The surface this binder covers is a mostly greasy patch on two neighbouring helices of the target, with acidic side chains along one edge and, at the far end, a loop containing two glycines and a histidine. The target is a hemerythrin domain-containing protein from Caulobacteraceae, and the binder is a minibinder of 68 residues that lays two helices across the patch. Both the structures and the verdicts on binding come from computed predictions; nobody has measured them.

Target sequence: MSAAELFEDARWRETPALIELVLERFHAVHRQEFPEAQRLAEAVERQHTTHEACPIGLLDLLALIADELEHHQQKEEVVLFPLMLAGGHPMISGPIQRMLMDHHDLELQLAEMIHLTQAFQAPVDACSKWRHLYKACAKLHADLSLHMKIENELLFPRFAQERAA
Starting binder sequence: RRRRGSRRDRRRRRRRRRRRRLRKYAKRMLKRMKKLIDSYGDDDDPDEKAFAKQAYAAVKKFYEKLKA

Predicted starting complex, target first:
């Protein structure tokens, strides 16, 4: 299923089903995939440290993203999503704004990941591990971008105060 | 006539499964929220603690509806 097809499927989901999608297709999947990307980055940076295209700093960036993402997802899973399932709350806009700020920070980190990997383009002489690393990073980037788009455009607006007419 | 009964039965089963999933999820999150609220200290944002307490009350009320 393409990103556009998944987004369109998400658009028509009722809130409980949309939250299940976010938890299962994104939150759980990110948790599974970040450790492998980090292991690959560590190996590539160590083994190719003198290569001109070596993505120096990619491991540190992936570790930072994974840590901040875990804290972000815990806030959503433990407090925000249960509250949304209970029908929202008059004060929910503050927490939502904080999640949007986290998403903006993540977008900047994803831009740095594109820079470090030269848009996920491994050099012509890259080993298979290096190519696998960049495929893993490209998938993380696409998934995180779609994850944020679904939350920003489909889930969070259902709880916006602007609809109080 | 036979199709009406079968369709109604499938809808009823789906609603019961969804209600059960929501109840289990709400119960699990209430436990985690309580632990989170109890874990807040002086270094944490007091507005976050206050909001977590308000969320707990709202989700508890929702959970009680799902049990009924």
């Amino acid at each position: 299923m393409s990103a556009a097809e998944l987004f369109e499927d998400a658009r028509w989901r009722e809130t409980p089903a949309l939250i299940e999608l976010v938890l299962e297709r994104f939150h759980a999947v990110h948790r599974q995939e970040f450790p492998e990307a980090q292991r690959l980055a560590e190996a590539v940076e160590r083994q190719h440290t003198t290569h001109e295209a070596c993505p120096i700093g990619l491991l540190d960036l992936l570790a930072l993203i994974a840590d901040e993402l875990e804290h972000h997802q815990q806030k959503e899973e433990v407090v925000l999503f249960p509250l949304m399932l209970a029908g929202g709350h008059p004060m929910i806009s503050g927490p939502i704004q904080r999640m949007l700020m986290d998403h903006h920070d993540l977008e900047l980190q994803l831009a740095e990941m594109i820079h470090l990997t030269q848009a996920f383009q491994a050099p012509v002489d890259a080993c298979s591990k290096w190519r696998h690393l960049y495929k893993a990073c490209a998938k993380l980037h696409a998934d995180l971008s779609l994850h944020m788009k679904i939350e920003n455009e489909l889930l969070f607006p259902r709880f916006a105060q602007e609809r109080a007419a | 006539r036979r199709r009406r009964g079968s369709r109604r039965d499938r809808r009823r089963r789906r609603r019961r499964r969804r209600r059960r999933r929501l109840r289990k999820y709400a119960k699990r999150m209430l436990k985690r929220m309580k632990k989170l609220i109890d874990s807040y200290g002086d270094d944490d944002d007091p507005d976050e603690k206050a909001f977590a307490k308000q969320a707990y009350a709202a989700v508890k009320k929702f959970y009680e509806k799902l049990k009924a």

In the starting design, helix 1 of the binder does much of the work. Its R21 forms a salt bridge with the target's E20, L22 packs on L85, and Y25 lies against L23, P82 and L85 while its side chain hydrogen-bonds to the backbone of E77. Further along, M29 and M33 cover V78 and P82, and R32 hydrogen-bonds to Q74. Helix 2 of the binder adds F51, which sits among L83, H89, M91, I92 and P95, with Q54 against H89, A55 on L83, V59 on P82 and F62 on L85 and A86. Each mutant below is compared with the best design so far.

The first mutant carries R18->L, near the start of the contacting part of helix 1. R18 has no lasting contact with the target here. Engineered into the starting design, the change is predicted to preserve binding to the target, so the start remains the best design so far. L18 now packs on P16, A17 and E20, while F51 loses its touch on I92. The gain in greasy contact may simply be offset by the loss of a charge near acidic E20.

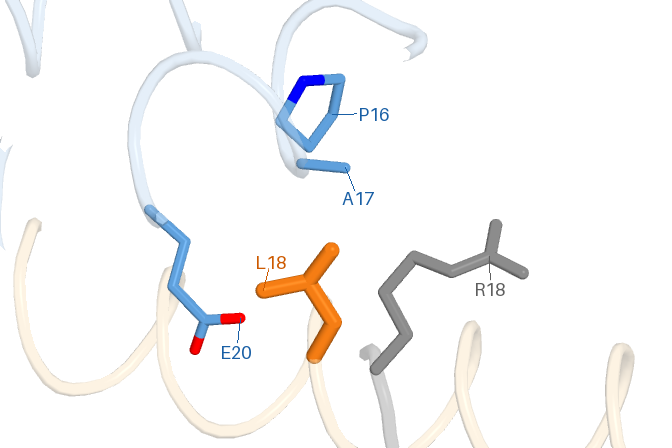
R18->L beside the target's P16, A17 and E20, with the old side chain in gray, the new one in orange and the target's residues in blue. Dashes in these pictures mark polar contacts in a single prediction; the discussion ignores those that don't recur across predictions.

The next mutant is F62->Y, toward the end of helix 2, where F62 packs on L85 and A86. In the model, this change renders the binder stickier toward the target, and it is carried forward. Y62 packs on the same two residues, so its own contacts don't explain the gain. Elsewhere, R18 now rests on P16 and A17, and F51 gives up I92.

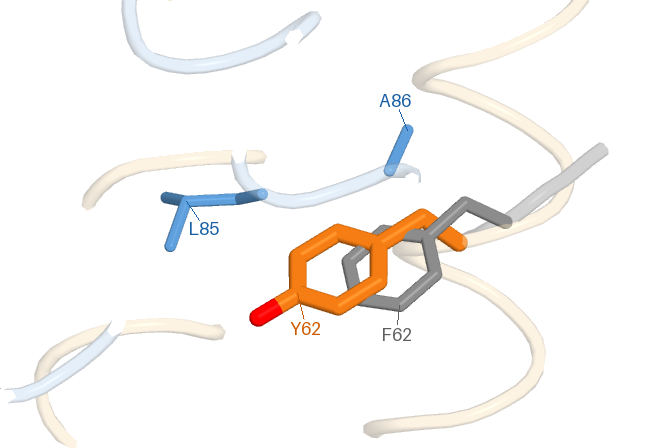
F62->Y beside the target's L85 and A86.

Y25->F comes next, in the middle of helix 1. Y25 packs on L23, P82 and L85, and its side chain hydrogen-bonds to the backbone of E77. The predicted outcome of this change for engagement of the target is a loss, and a large one; it is dropped. The model no longer settles on a dependable placement, so there are no new contacts to read. Phenylalanine keeps the ring but lacks the hydroxyl, so the missing hydrogen bond is a likely reason in this version of the binder.

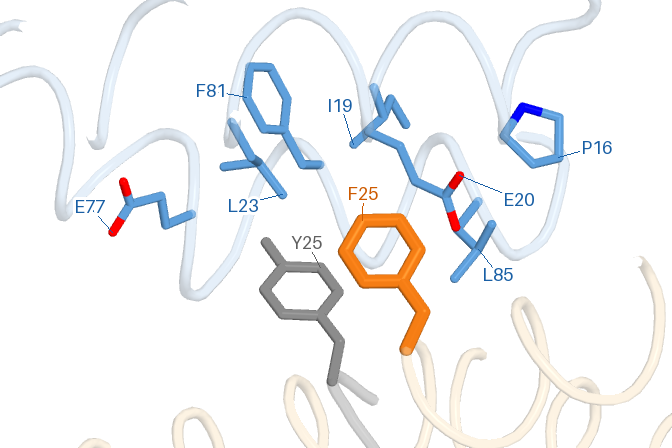
Y25->F among the target's L23, E77, F81 and L85.

The next mutant makes four changes together, R21->K/Y25->I/F51->V/A55->Q. R21 pairs with the acids E20 and E24, Y25 has the contacts just described, F51 packs on L83, H89, M91 and P95, and A55 packs on L83. Engineered into the best design so far, the set is predicted to loosen binding to the target severely, and it is set aside. Again the binder has no trustworthy position. Two aromatic rings are lost at once, which may well matter, but the four changes can't be separated.

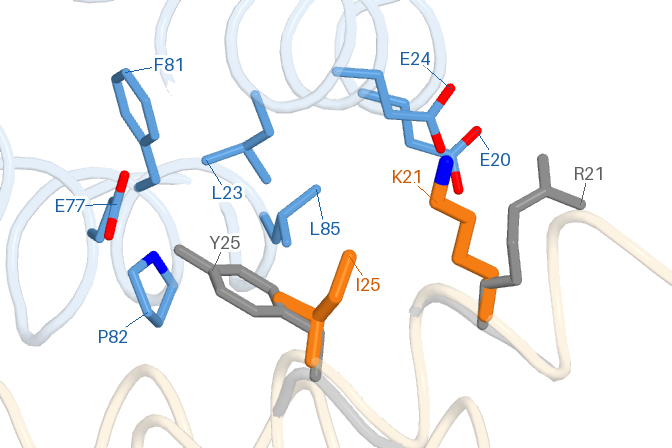
Y25->I and R21->K laid onto the earlier design's pose, near the target's E20, E24, L23, E77 and L85.

M29->L is a single change one turn further along helix 1 from Y25. M29 packs on E77, V78 and P82. In the model, the change renders the binder far less sticky toward the target, and M29 stays. No reliable pose is left to inspect, so contacts can't explain the drop. Both side chains are greasy, but leucine is branched and methionine is not, so shape is one possible reason.

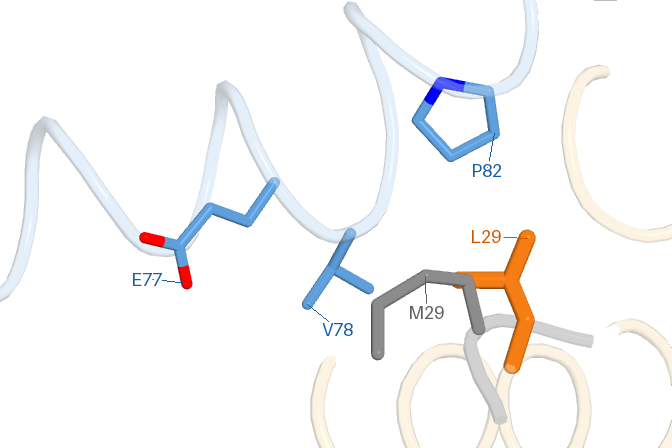
M29->L beside the target's E77, V78 and P82.

R18->S returns to the start of the interface. In the best design so far, R18 packs on P16, A17 and E20 and forms a salt bridge with E20. The predicted outcome for engagement of the target is a plain loss, so R18 is kept. S18 makes no lasting contact with the target. Serine is small and uncharged, and probably gives up both the packing and the charge pairing.

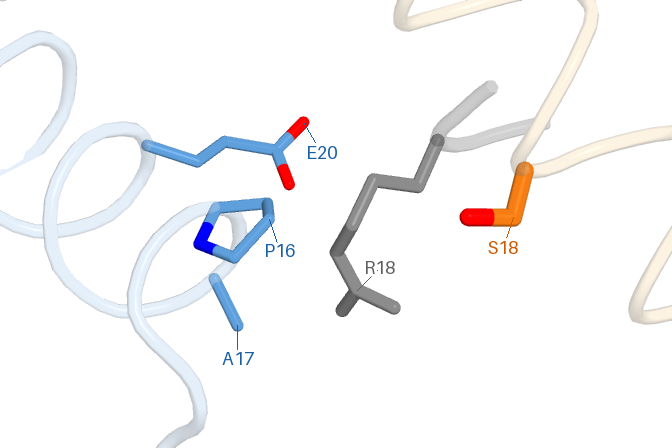
R18->S beside the target's P16, A17 and E20.

F51->T tests helix 2, where F51 packs on L83, H89, M91 and P95. Engineered into the best design so far, the change is predicted to loosen binding to the target by a wide margin, and it is not kept. T51 only grazes P95, R18 loses P16, and Q54 loses its hydrogen bond to H89. Threonine is probably too small to fill the space the ring occupies.

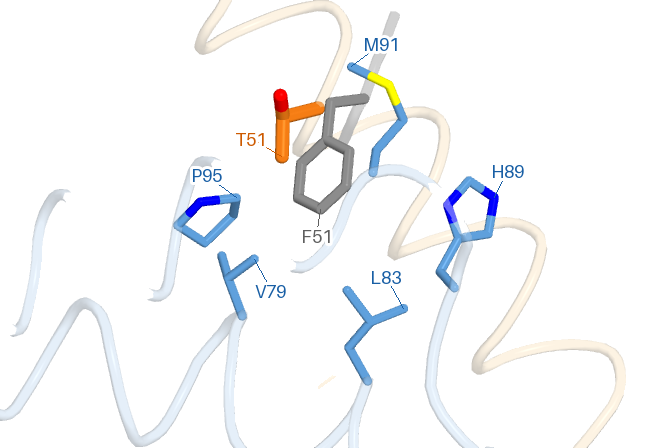
F51->T among the target's L83, H89, M91 and P95.

The next mutant combines R18->L/R32->Q/F51->M/Y62->W. R18 and F51 have the contacts already given; R32 hydrogen-bonds to Q74 and packs on V78, and Y62 packs on L85 and A86. In the model, the set renders the binder much less sticky toward the target, and none of it is carried forward. L18 keeps the packing but not the salt bridge, Q32 keeps only V78, and M51 holds only H89 and M91. W62 keeps its packing and adds a hydrogen bond to the backbone of L85. Thinner cover at position 51 may contribute, though no single change can be blamed.

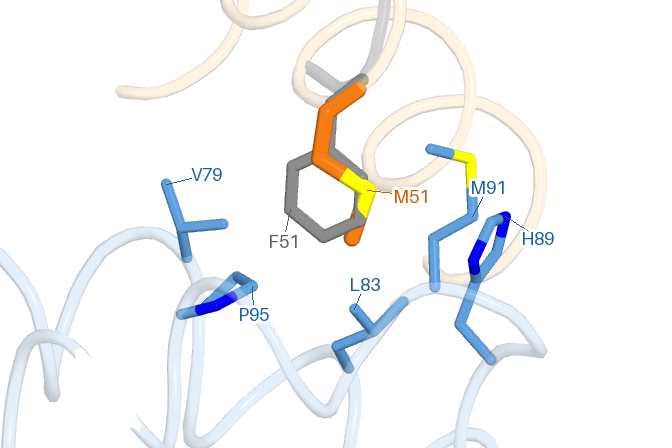
F51->M among the target's L83, H89, M91 and P95.

Another combination follows, R18->Q/Y25->Q/Q54->D/A58->L. R18 and Y25 are as before, Q54 hydrogen-bonds to H89 and packs on it, and A58 only brushes L83 and A86. The predicted outcome for engagement of the target is a large loss, and the best design so far stands. Q18 has no steady contact, Q25 just skims I19, L23 and L85, D54 keeps its hydrogen bond but not its packing, and L58 packs on H89. Around them, L22 loses L85 and M29 shifts from E77 and V78 to L85. Putting a polar, ringless side chain at position 25 is a plausible contributor, but not an isolated one.

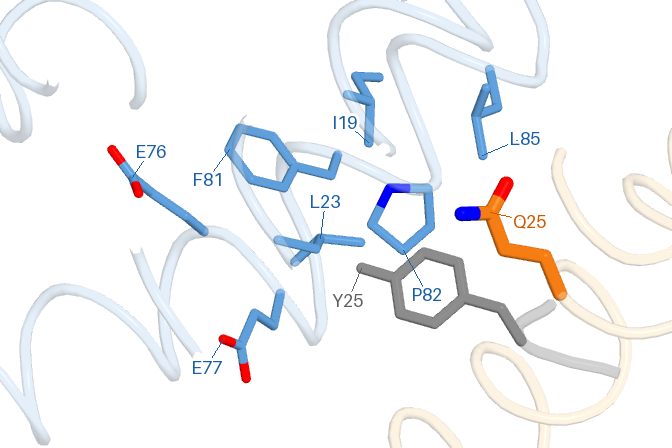
Y25->Q among the target's L23, E77, P82 and L85.

L36->F lies near the end of helix 1, where L36 has only a faint contact with V79. Engineered into the best design so far, the change is predicted to loosen binding to the target greatly, and L36 remains. The pose is too uncertain to show what F36 does. The larger ring may not fit there, but the contacts can't confirm it.

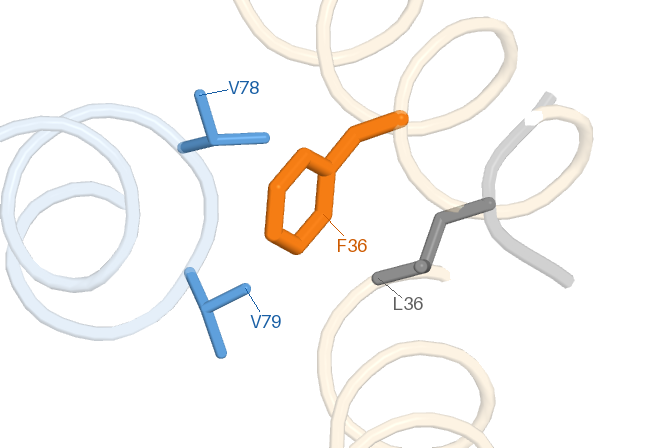
L36->F near the target's V78 and V79.

Q54->E is a single change on helix 2. Q54 hydrogen-bonds to H89 and packs against it. In the model, the change renders the binder stickier toward the target, and E54 joins the best design so far. The contacts with H89 are the same in kind. Glutamate brings a negative charge, which may suit a histidine that can carry a positive one.

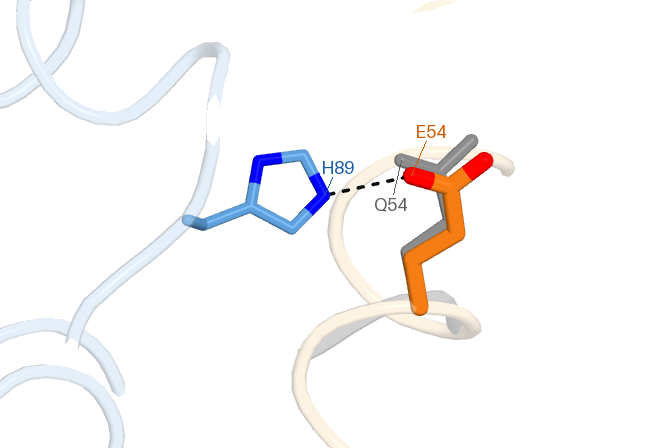
Q54->E beside the target's H89.

A58->K is one turn further along helix 2, where A58 barely reaches L83 and A86. The predicted outcome for engagement of the target is an improvement, and K58 is carried forward. It packs on L83, A86 and G88, and its side chain hydrogen-bonds to the backbone of G88. The longer, polar-tipped side chain probably helps by reaching the loop that alanine is too short to touch.

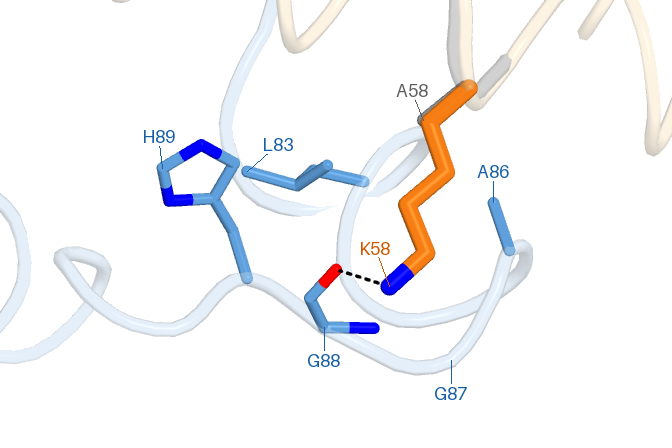
A58->K beside the target's L83, A86, G88 and H89.

The next mutant changes helix 1 in four places, R18->L/A26->L/M29->Q/R32->K. R18 packs on P16, A17 and E20 and pairs with E20, but also lies near the like charge of the target's R13. A26 has no steady contact, M29 packs on E77, V78 and P82, and R32 hydrogen-bonds to Q74 and packs on V78. Engineered into the best design so far, the set is predicted to tighten binding to the target, and all four changes are kept. L18 and Q29 hold the same packing as before, L26 gains P82 and L85, and K32 keeps V78 but loses Q74. Added greasy contact at L26 may help, but the credit belongs to the group.

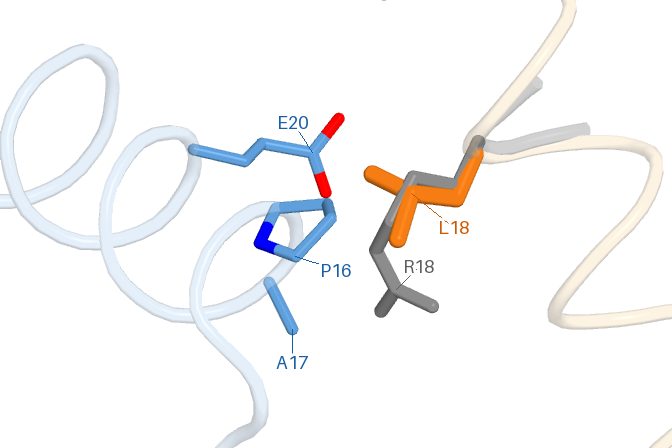
R18->L beside the target's P16, A17 and E20.

Next comes L18->N/K32->R/K58->R/Y62->L. L18 packs on P16, A17 and E20, K32 on V78, K58 on L83 and A86 with its hydrogen bond to the backbone of G88, and Y62 on L85 and A86. In the model, the set renders the binder far less sticky toward the target, and it is discarded. N18 has no steady contact and L62 keeps only A86. R58 retains the hydrogen bond but trades A86 for H89, and R32 gains a salt bridge with E77. The new charge pair evidently doesn't make up for the rest; lost packing at 18 and 62 is a likely part of the reason.

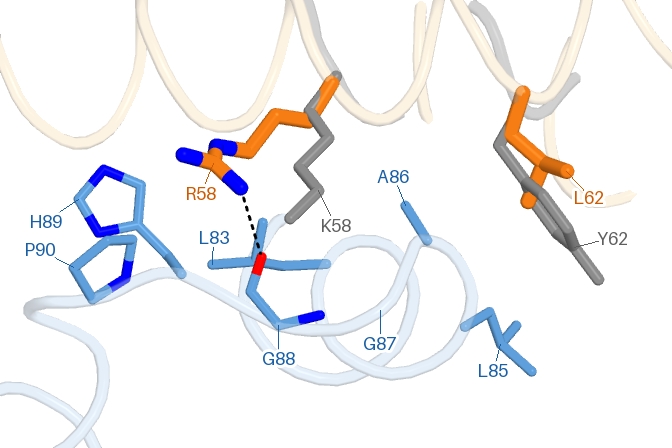
K58->R and Y62->L near the target's L83, L85, A86, G88 and H89.

Y25->F now appears again, in a binder that has changed at six other positions since its first appearance. Y25 packs on L23, E77, P82 and L85, and its side chain still hydrogen-bonds to the backbone of E77. The predicted outcome for engagement of the target is no change, so Y25 stays. F25 keeps all that packing and adds F81, but loses the hydrogen bond. The extra ring contact may balance that loss here, although the contacts don't show which earlier change makes the difference.

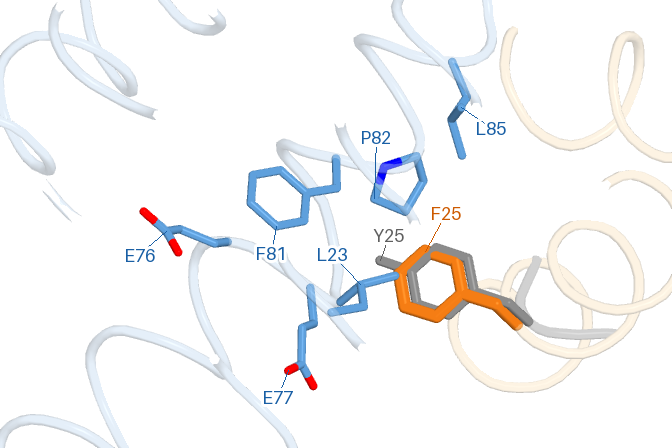
Y25->F among the target's L23, E77, F81, P82 and L85.

The next mutant is R21->F/L26->H/K58->L/Y62->F. R21 forms its salt bridge with E20, L26 packs on P82 and L85, and K58 and Y62 have the contacts described above. Engineered into the best design so far, the set is predicted to loosen binding to the target by a large margin, and it is rejected. F21 packs on E20, L23 and E24 without any charge pairing, H26 keeps only L85, L58 keeps only L83 and loses the hydrogen bond, and F62 packs as Y62 did. Losing a positive charge beside two acids is a reasonable suspect, though the changes are not separated.

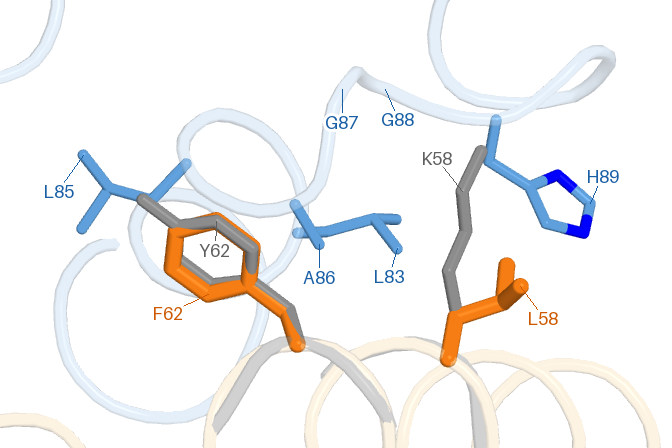
K58->L and Y62->F near the target's L83, L85, A86, G88 and H89.

The overall best is therefore the mutant that brought in L18, L26, Q29 and K32 together, on top of Y62, E54 and K58. It is predicted to bind far better than the starting design.

Final binder sequence: RRRRGSRRDRRRRRRRRLRRRLRKYLKRQLKKMKKLIDSYGDDDDPDEKAFAKEAYAKVKKYYEKLKA

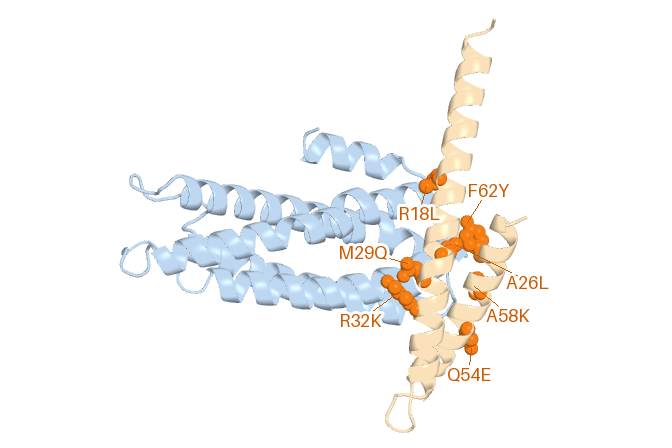
The whole final complex, with the target in pale blue, the binder in pale orange and the side chains that differ from the start as orange spheres.

Taken together, the predictions favor a binder that matches three kinds of surface. Over the greasy middle of the patch, they favor large side chains. F51 is the clearest case, since threonine there costs a great deal and the sets with valine or methionine also fail. Position 25 wants an aromatic ring; the hydroxyl of tyrosine matters in one version of the binder and not in a later one. Leucine at 26 comes in with a successful group, and tyrosine at 62 is favored over phenylalanine by the one test that isolates it.

Along the acidic edge, R21 is best left to face E20, though its replacements were only tried in groups. At 18, a side chain long enough to cover P16 and A17 is favored, whether arginine or leucine; serine is worse, and asparagine and glutamine appear only in failing sets. At the loop, glutamate at 54 suits H89, and lysine at 58 reaches the backbone of G88.

What to avoid is small or short polar side chains where the binder must cover greasy surface, and casual swaps between similar residues. Leucine for M29 and phenylalanine for L36 are each predicted to be costly, for reasons the contacts don't settle, while glutamine at 29 is accepted within a winning group.